# Minibinder mutations against a bacterial DUF2383 domain-containing protein

Target sequence: MRFDQTRDILQHQVADYHRSLSRLYRDCTLQNASPRNRLMLDYLSDHESKLAQAIDEFMAEAPHEALDYWFKRIERPFPVADPALLDKASLTDLDRLTGAAVQFKSDLIAFYDHLLLQCDSETTTTLFQTLRDQEDKALKRLIRHAQGLADL

Starting binder: MSDDKDDDEDIKELKKLKYKLEVLSSFAGVLDDDDWDEIYKLLEKILKLIKKIKKDGDSDEVDEIEKMVEKVLKKVEKKRDEDEDDDDDR

Here is the predicted structure of the unmutated complex.
Amino acid sequence: MRFDQTRDILQHQVADYHRSLSRLYRDCTLQNASPRNRLMLDYLSDHESKLAQAIDEFMAEAPHEALDYWFKRIERPFPVADPALLDKASLTDLDRLTGAAVQFKSDLIAFYDHLLLQCDSETTTTLFQTLRDQEDKALKRLIRHAQGLADL
Amino acid sequence: MSDDKDDDEDIKELKKLKYKLEVLSSFAGVLDDDDWDEIYKLLEKILKLIKKIKKDGDSDEVDEIEKMVEKVLKKVEKKRDEDEDDDDDR
Repeated sequence: MRFDQTRDILQHQVADYHRSLSRLYRDCTLQNASPRNRLMLDYLSDHESKLAQAIDEFMAEAPHEALDYWFKRIERPFPVADPALLDKASLTDLDRLTGAAVQFKSDLIAFYDHLLLQCDSETTTTLFQTLRDQEDKALKRLIRHAQGLADL
Repeated sequence: MSDDKDDDEDIKELKKLKYKLEVLSSFAGVLDDDDWDEIYKLLEKILKLIKKIKKDGDSDEVDEIEKMVEKVLKKVEKKRDEDEDDDDDR
């Protein structure tokens, strides 16, 4: 299976990445996380689960033109939801947990930026530019959410 | 009729805004109050552009987009009503 078509990237890489992140955050919640870090983990897990659902729902209604675009060559690998970034310190150190979450979102943003550099379709550019901008807003929001939790 | 460059550019912009709205509305359940404001501003911009285009005549494509926008507005209002039960004081 080729992951050079928008349909496959969204279904088999982007949605799966978000599902994997949601599972990773949930699994950390089931361990001995501090009460403050459990609040952040619940926020992150729910956020990523809803993003995976949003990708699925978009694909069900998107026009074929938006989904059928073929990228010529994607040289940047799609990021991995690496469990090693959520180490034991992330269970009790809010800054450590927040740093991992920022890294996961920054990796996805960098992948979207790579796609956008080589995209020659206005429809596909609008799609991935919008997705990229929404991830950037979500990254800023999770930082603000973590700052609010730091006062507890 | 006319292949007016203004109409062609307006239809291109409308399609771009429509796709942006579809992506944004797909993420509505994970957004905060600022994102609802962005969606409403985009809807207003789309509706103004539809009105401008319709002054030059009817189009099945524009009518179809208008129907989609109305459905998105109803979906957004429903999700916003559900979201108001989630107090950020909790």

All structures and binding outcomes here are computer predictions, and none has been measured.

## V23->E + F27->Y + V30->L

Three hydrophobic residues on the binder's first helix change together. V23 rests on target F58, L127 and T130, F27 on target A54, I55 and L131, and V30 on target K50 and L51.

Predicted affinity decreases sharply, and the starting design remains the parent. The mutant cannot be placed reliably on the target. Burying a carboxylate at position 23 is a plausible cost, but the three effects cannot be separated.

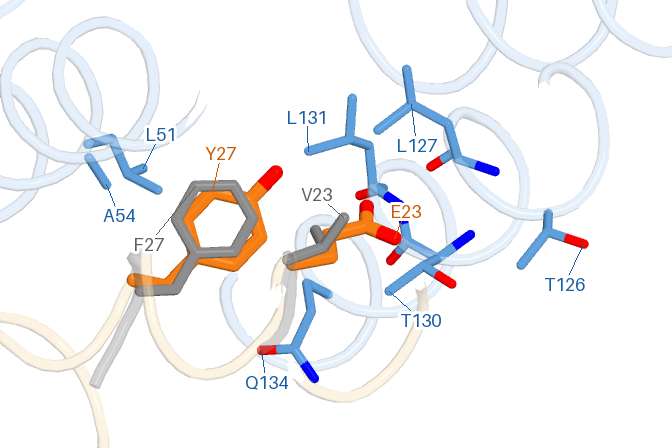
F27->Y and V23->E laid onto the parent's pose near target L51, L127 and L131, with old side chains gray, new ones orange and target residues blue. Dashes in these pictures mark polar contacts in a single prediction; some don't hold up in repeat predictions, and the text doesn't count them.

## V23->H + F27->K

Histidine replaces the valine lying against target F58, L127 and T130, and lysine replaces the ring against target A54, I55 and L131.

The calculation strongly disfavors the pair, which is dropped. No dependable binding mode emerges. Both new side chains interact well with water, and this largely nonpolar surface probably offers little compensation for burying them.

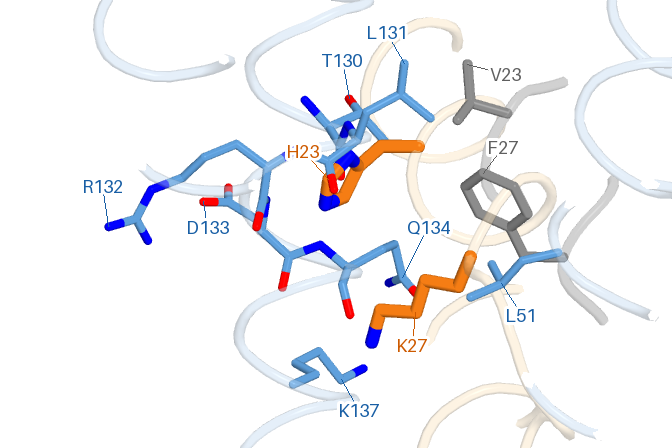
F27->K and V23->H laid onto the parent's pose near target L51, T130, L131 and Q134.

## K16->E + L24->V + D32->K

Binder K16 has no consistent partner, L24 touches target T130, and the loop residue D32 leans on target R141.

The combination is predicted to be neutral, so the parent stays. E16 sits near the like charge of target E122, while V24 and K32 only graze the old partners. Binder Y19 gains a hydrogen bond to the backbone of target T123, and binder D34 meets target K137, so small gains may offset small losses.

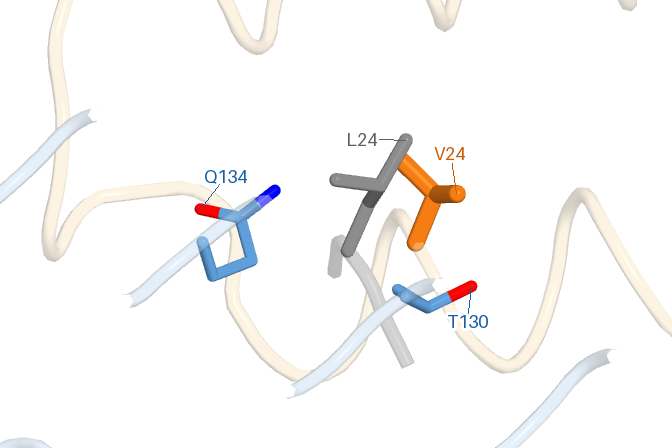
L24->V beside target T130 and Q134.

## Y19->H + E38->D

Binder Y19 lies against target P63, T123 and T126. E38, on the binder's second helix, forms a salt bridge with target K137.

Predicted affinity is essentially unchanged, and neither mutation is kept. H19 loses target P63 but retains T123 and T126, hydrogen-bonding to the T123 backbone. D38 preserves the salt bridge, and another appears between binder K79 and target E57. The smaller residues seem to do much the same work.

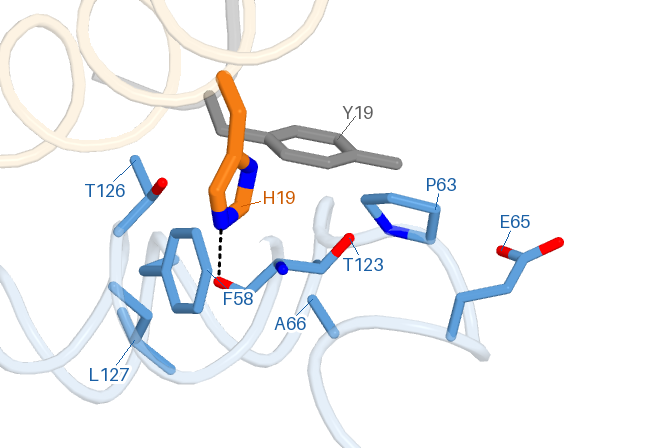
Y19->H among target P63, T123 and T126.

## Y19->K + V23->E

Charges replace the tyrosine touching target P63, T123 and T126 and the valine touching target F58, L127 and T130.

This mutant is expected to hurt binding badly and is discarded. Its position on the target is uncertain, so no new contacts can be trusted. Charging two neighboring turns of the helix likely spoils its nonpolar contact face.

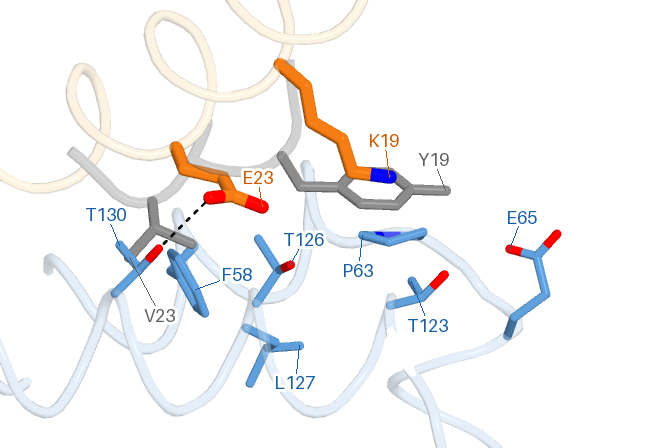
V23->E and Y19->K with target F58, P63, T123 and L127.

## S26->G + F27->Y + D32->L

In the parent, S26 contacts target F58, F27 meets target A54, I55 and L131, and D32 touches target R141.

The set is predicted to be deleterious, and the parent stands. The modelled complex is too uncertain to explain why. Glycine may loosen the helix, or the tyrosine hydroxyl may suit its nonpolar surroundings poorly, but neither is tested alone.

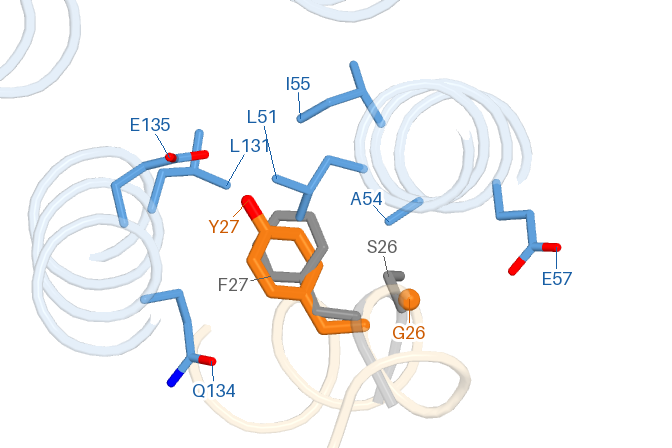
F27->Y and S26->G near target A54, I55, E57 and L131.

## K16->L

Leucine replaces a lysine on the binder's first helix that makes no lasting contact with the target.

Predicted affinity increases, and this mutant becomes the parent. L16 settles against target E122 and T123. Binder Y19 also reaches target L127, although binder V30 loses target L51. Leucine probably extends the contact face by covering the nonpolar parts of these polar side chains, so a nearby glutamate need not call for a positive charge.

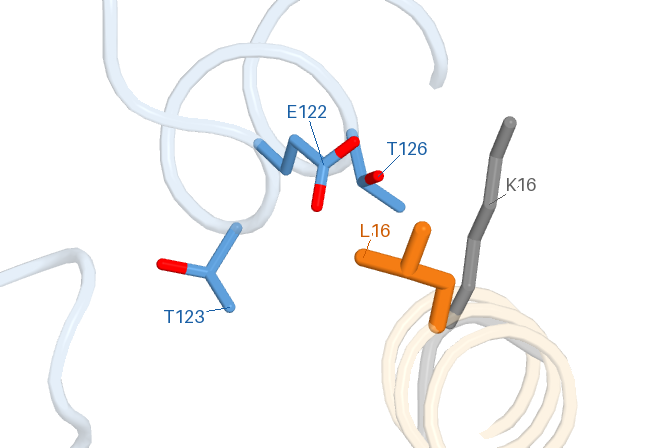
K16->L beside target E122, T123 and T126.

## K12->R

Binder K12, one turn before L16, forms a salt bridge with target E122. Arginine keeps the charge on a broader end group.

The calculation has no real preference, and lysine stays. R12 retains the bridge and also lies against target E122. Either cation appears sufficient here.

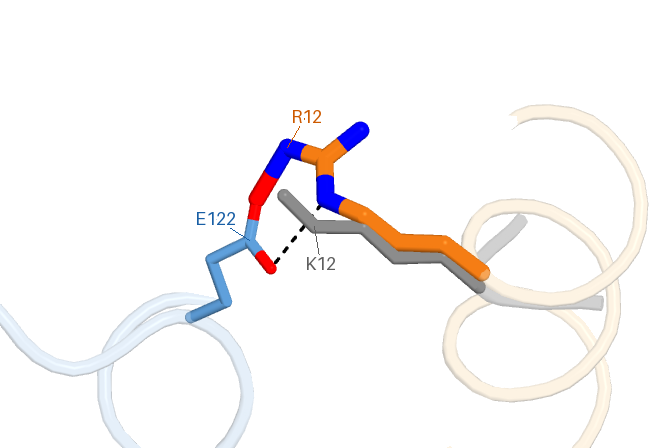
K12->R next to target E122.

## V23->E

Glutamate is now introduced alone in place of the valine that contacts target F58, L127 and T130.

The mutation is disfavored by the calculation and is not kept. E23 touches the same target residues, but binder Y19 loses target A66, T126 and L127, while binder K20 gains a hydrogen bond to target T130. The likely costs are a charge in hydrophobic surroundings and disturbed packing one turn away. This supports a role for E23 in the earlier mutants containing it.

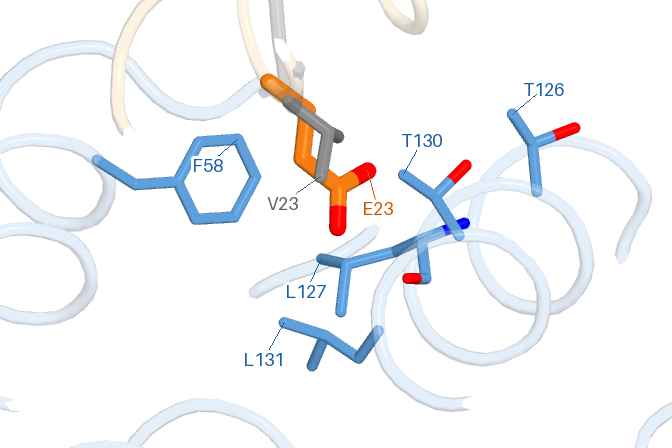
V23->E among target F58, L127, T130 and L131.

## E22->Y + F27->W

Two binder positions receive larger aromatic side chains. E22 only brushes target F58, while F27 in this parent sits against target L51, A54 and L131.

Predicted affinity decreases, so the parent is retained. Y22 contacts target F58, E61, A62 and P63 and hydrogen-bonds to the backbone of E61 and A62. W27 adds target I55 and F58 to the old partners. These richer contacts do not explain the result, though the extra bulk may strain the fit.

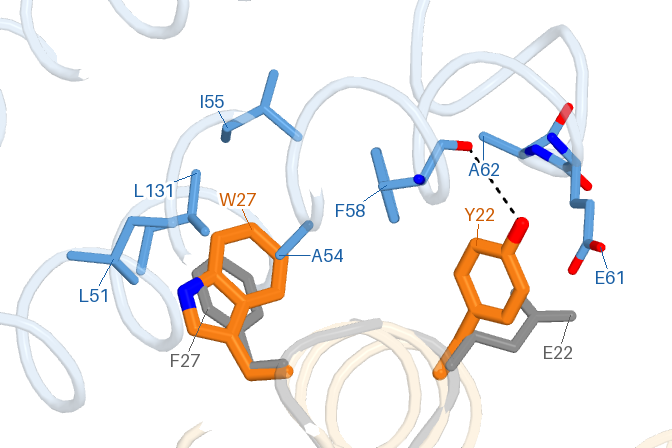
F27->W and E22->Y with target L51, I55, F58, E61 and A62.

## E38->D

This mutation shortens the binder side chain that pairs with target K137, now without an accompanying change.

It is predicted to be neutral, and E38 remains. D38 makes the same salt bridge, suggesting that the flexible target lysine accommodates either length.

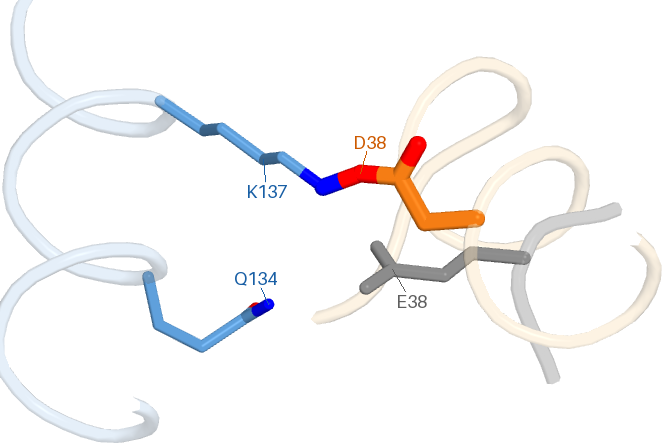
E38->D near target Q134 and K137.

## Y19->T + V23->H + K79->D

Binder Y19 now touches target F58, A66, T126 and L127, and V23 touches target F58, L127 and T130. K79, on the binder's third helix, forms a salt bridge with target E57.

The mutant is predicted to be highly deleterious and is set aside. No trustworthy arrangement of the complex is found. Losing the ring, adding polarity at position 23 and facing target E57 with a like charge could each contribute.

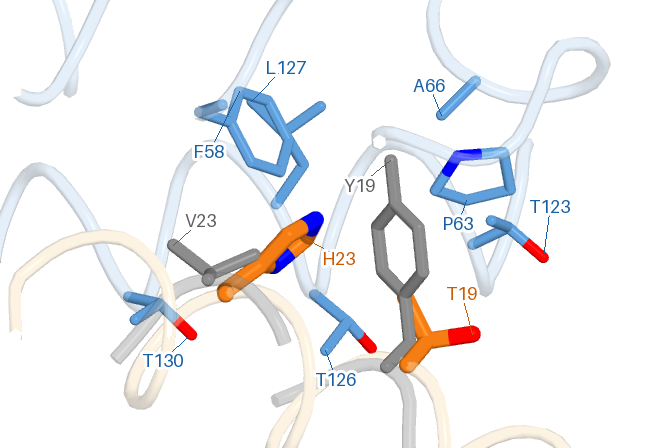
V23->H and Y19->T near target F58, A66, T126 and L127.

## E22->L + D83->Y

Binder E22 makes only glancing contact with target F58, and D83, on the third helix, has no regular target partner.

Predicted affinity increases greatly, and both mutations enter the parent. L22 rests on target F58, while Y83 makes no sustained contact. Binder V23, F27 and V30 gain target L131, Q134 and L51, respectively. Binder Y19 loses target T126 and L127, and D32 loses target R141. Replacing a charge with leucine beside an aromatic ring is the likelier explanation, although D83->Y cannot be excluded.

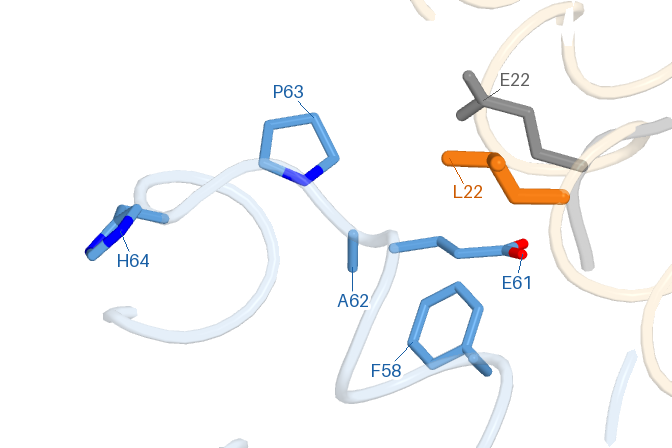
E22->L beside target F58, E61, A62 and P63.

## K12->R + G29->Q + V30->F

In this parent, K12 just grazes target E122, G29 has no stable contact, and V30 lies on target K50 and L51.

The combination is expected to hurt and is not adopted. R12 forms a salt bridge with target E122, and Q29 touches target K50. F30 covers target H47, K50 and L51, with a backbone hydrogen bond to target R141. Binder Y19 gains packing, but V23 loses target L131 and L24 loses target T130 and Q134. The additions may come at the expense of the central fit.

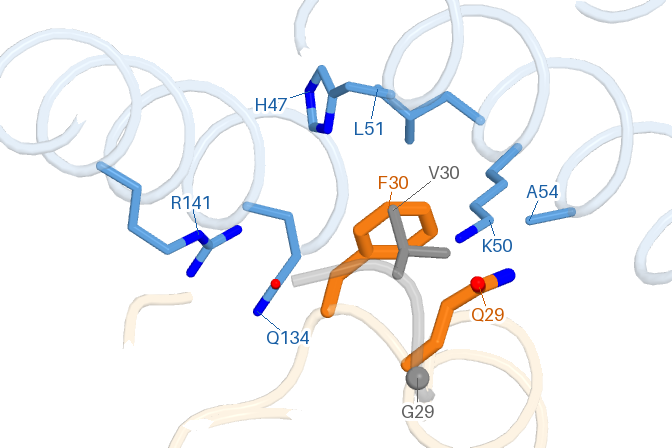
V30->F and G29->Q with target H47, K50, L51 and R141.

## K12->R + S26->A + G29->Q

The lightly engaged K12 and unengaged G29 change again. They are joined by binder S26, which touches target A54 and F58 and hydrogen-bonds to the F58 backbone.

The calculation disfavors this mutant, leaving the parent in place. A26 contacts target A54, E57 and F58 without the hydrogen bond, and R12 and Q29 again meet target E122 and K50. Binder L31 loses target A138, and binder D32 replaces D33 opposite target R141. The missing hydroxyl may matter. G29->Q is also suspect, since it recurs here and K12->R was neutral alone in an earlier parent.

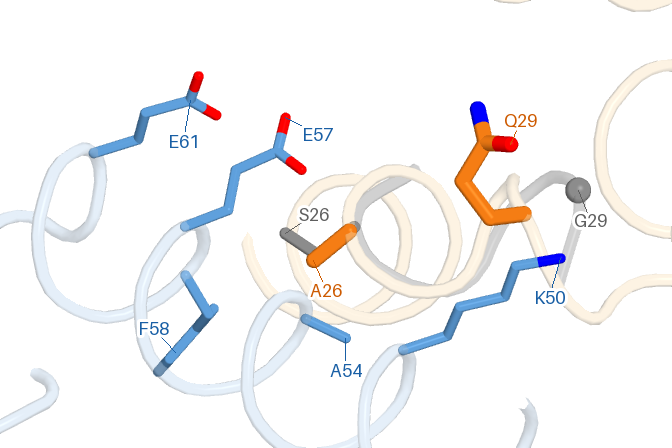
S26->A and G29->Q near target K50, A54, E57 and F58.

## V30->F + L31->F + K45->R

Binder V30 contacts target K50 and L51, and the loop residue L31 contacts target A138 and R141. K45, on the second helix, has no persistent target partner.

The set is predicted to be beneficial and becomes the parent. F30 extends to target H47 while retaining K50 and L51, F31 merely brushes target Q134, and R45 remains unengaged. Binder Y19 regains target L127, while binder F27, D33 and K75 lose contacts with target I55, R141 and E57, respectively. The broader reach of F30 is a plausible contributor, but it also occurs in a disfavored mutant, so any benefit seems to depend on the accompanying mutations.

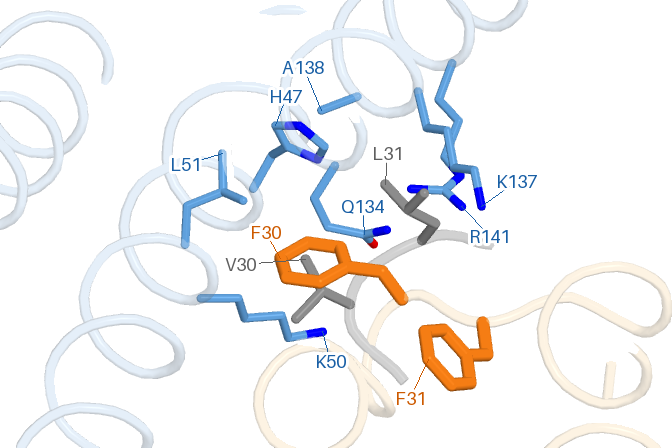
V30->F and L31->F with target H47, K50, L51, Q134 and R141.

## E9->A

Alanine replaces a glutamate early in the binder's first helix that does not regularly touch the target.

Predicted affinity holds level, and the parent is unchanged. A9 finds no partner either, consistent with a position outside the interface.

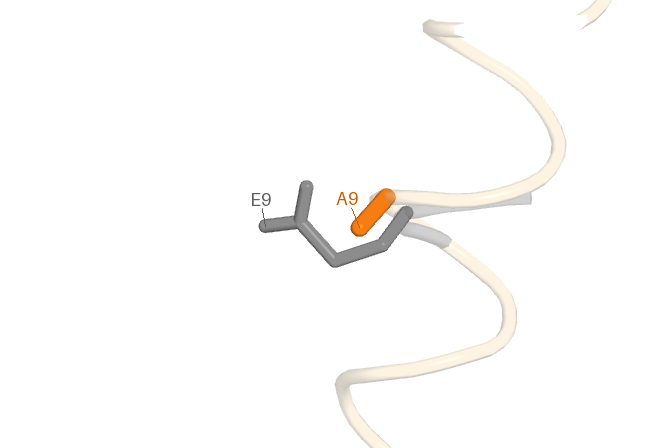
E9->A, with no target residue close enough to be drawn.

## D35->E + L43->I + V69->A

Binder D35 forms salt bridges with target K137 and R141. L43 and V69, on the binder's second and third helices, make no consistent target contact.

The mutant is disfavored by the calculation and is dropped. E35 keeps both bridges and adds packing against target K137, while binder K75 loses its packing against target E61. The contacts explain little. The other two mutations might disturb the binder's own helices, but this is untested.

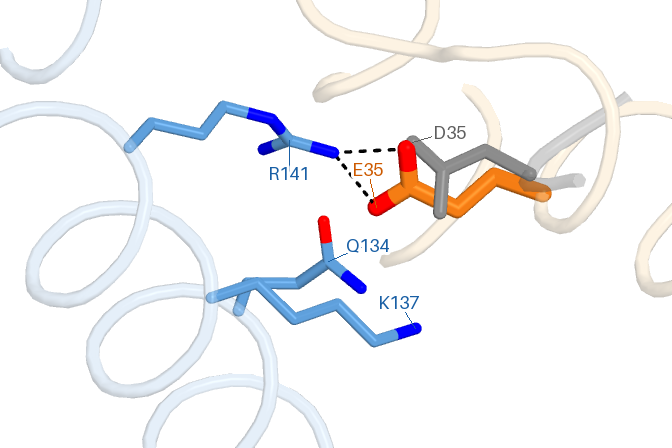
D35->E beside target Q134, K137 and R141.

## The resulting design

The best design carries K16->L + E22->L + V30->F + L31->F + K45->R + D83->Y. Its predicted affinity is far above that of the starting binder, and its interface is modelled with confidence.

Final binder: MSDDKDDDEDIKELKLLKYKLLVLSSFAGFFDDDDWDEIYKLLERILKLIKKIKKDGDSDEVDEIEKMVEKVLKKVEKKRDEYEDDDDDR

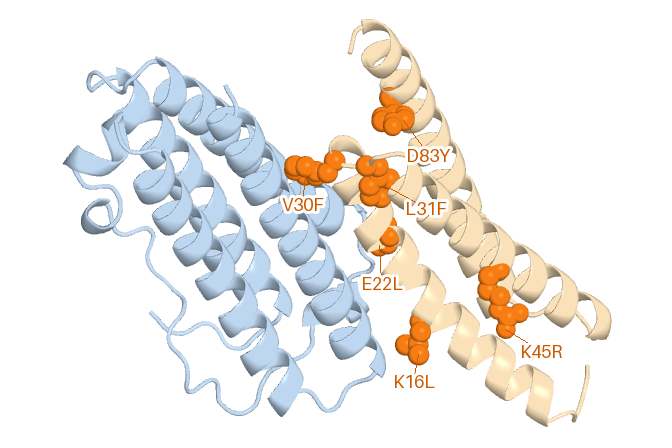
The whole final complex, with the target pale blue, the binder pale orange and side chains that differ from the start as orange spheres.

## What this target wants from a binder

The predictions favor a long hydrophobic face on the binder's first helix. At its center, L22 and V23 meet target F58, V23 and L24 meet target T130, and F27 lies among target L51, A54, L131 and Q134. Toward one end, L16 covers target E122, and Y19 contacts target P63, A66, T123 and L127. At the other, F30 covers target H47, K50 and L51.

The favored pattern is leucine at binder positions 16 and 22, a ring at 19, a compact nonpolar residue at 23, and phenylalanine at 27 and, in a suitable context, 30. Serine at 26 adds a hydrogen bond to the target F58 backbone. Of the adopted mutations, only K16->L has its predicted benefit shown in isolation.

Complementary charges line the rim: binder K12 pairs with target E122, binder D35 with target K137 and R141, binder E38 with target K137, and binder K75 with target E57 and E61. Swaps that conserve charge at 12 and 38 are predicted to be neutral.

The predictions argue most directly against glutamate at binder position 23. They also disfavor combinations containing histidine at 23, lysine or threonine at 19, glycine or alanine at 26, tyrosine, lysine or tryptophan at 27, or glutamine at 29. Added contacts alone are a poor guide, since several mutants gain them while predicted affinity falls.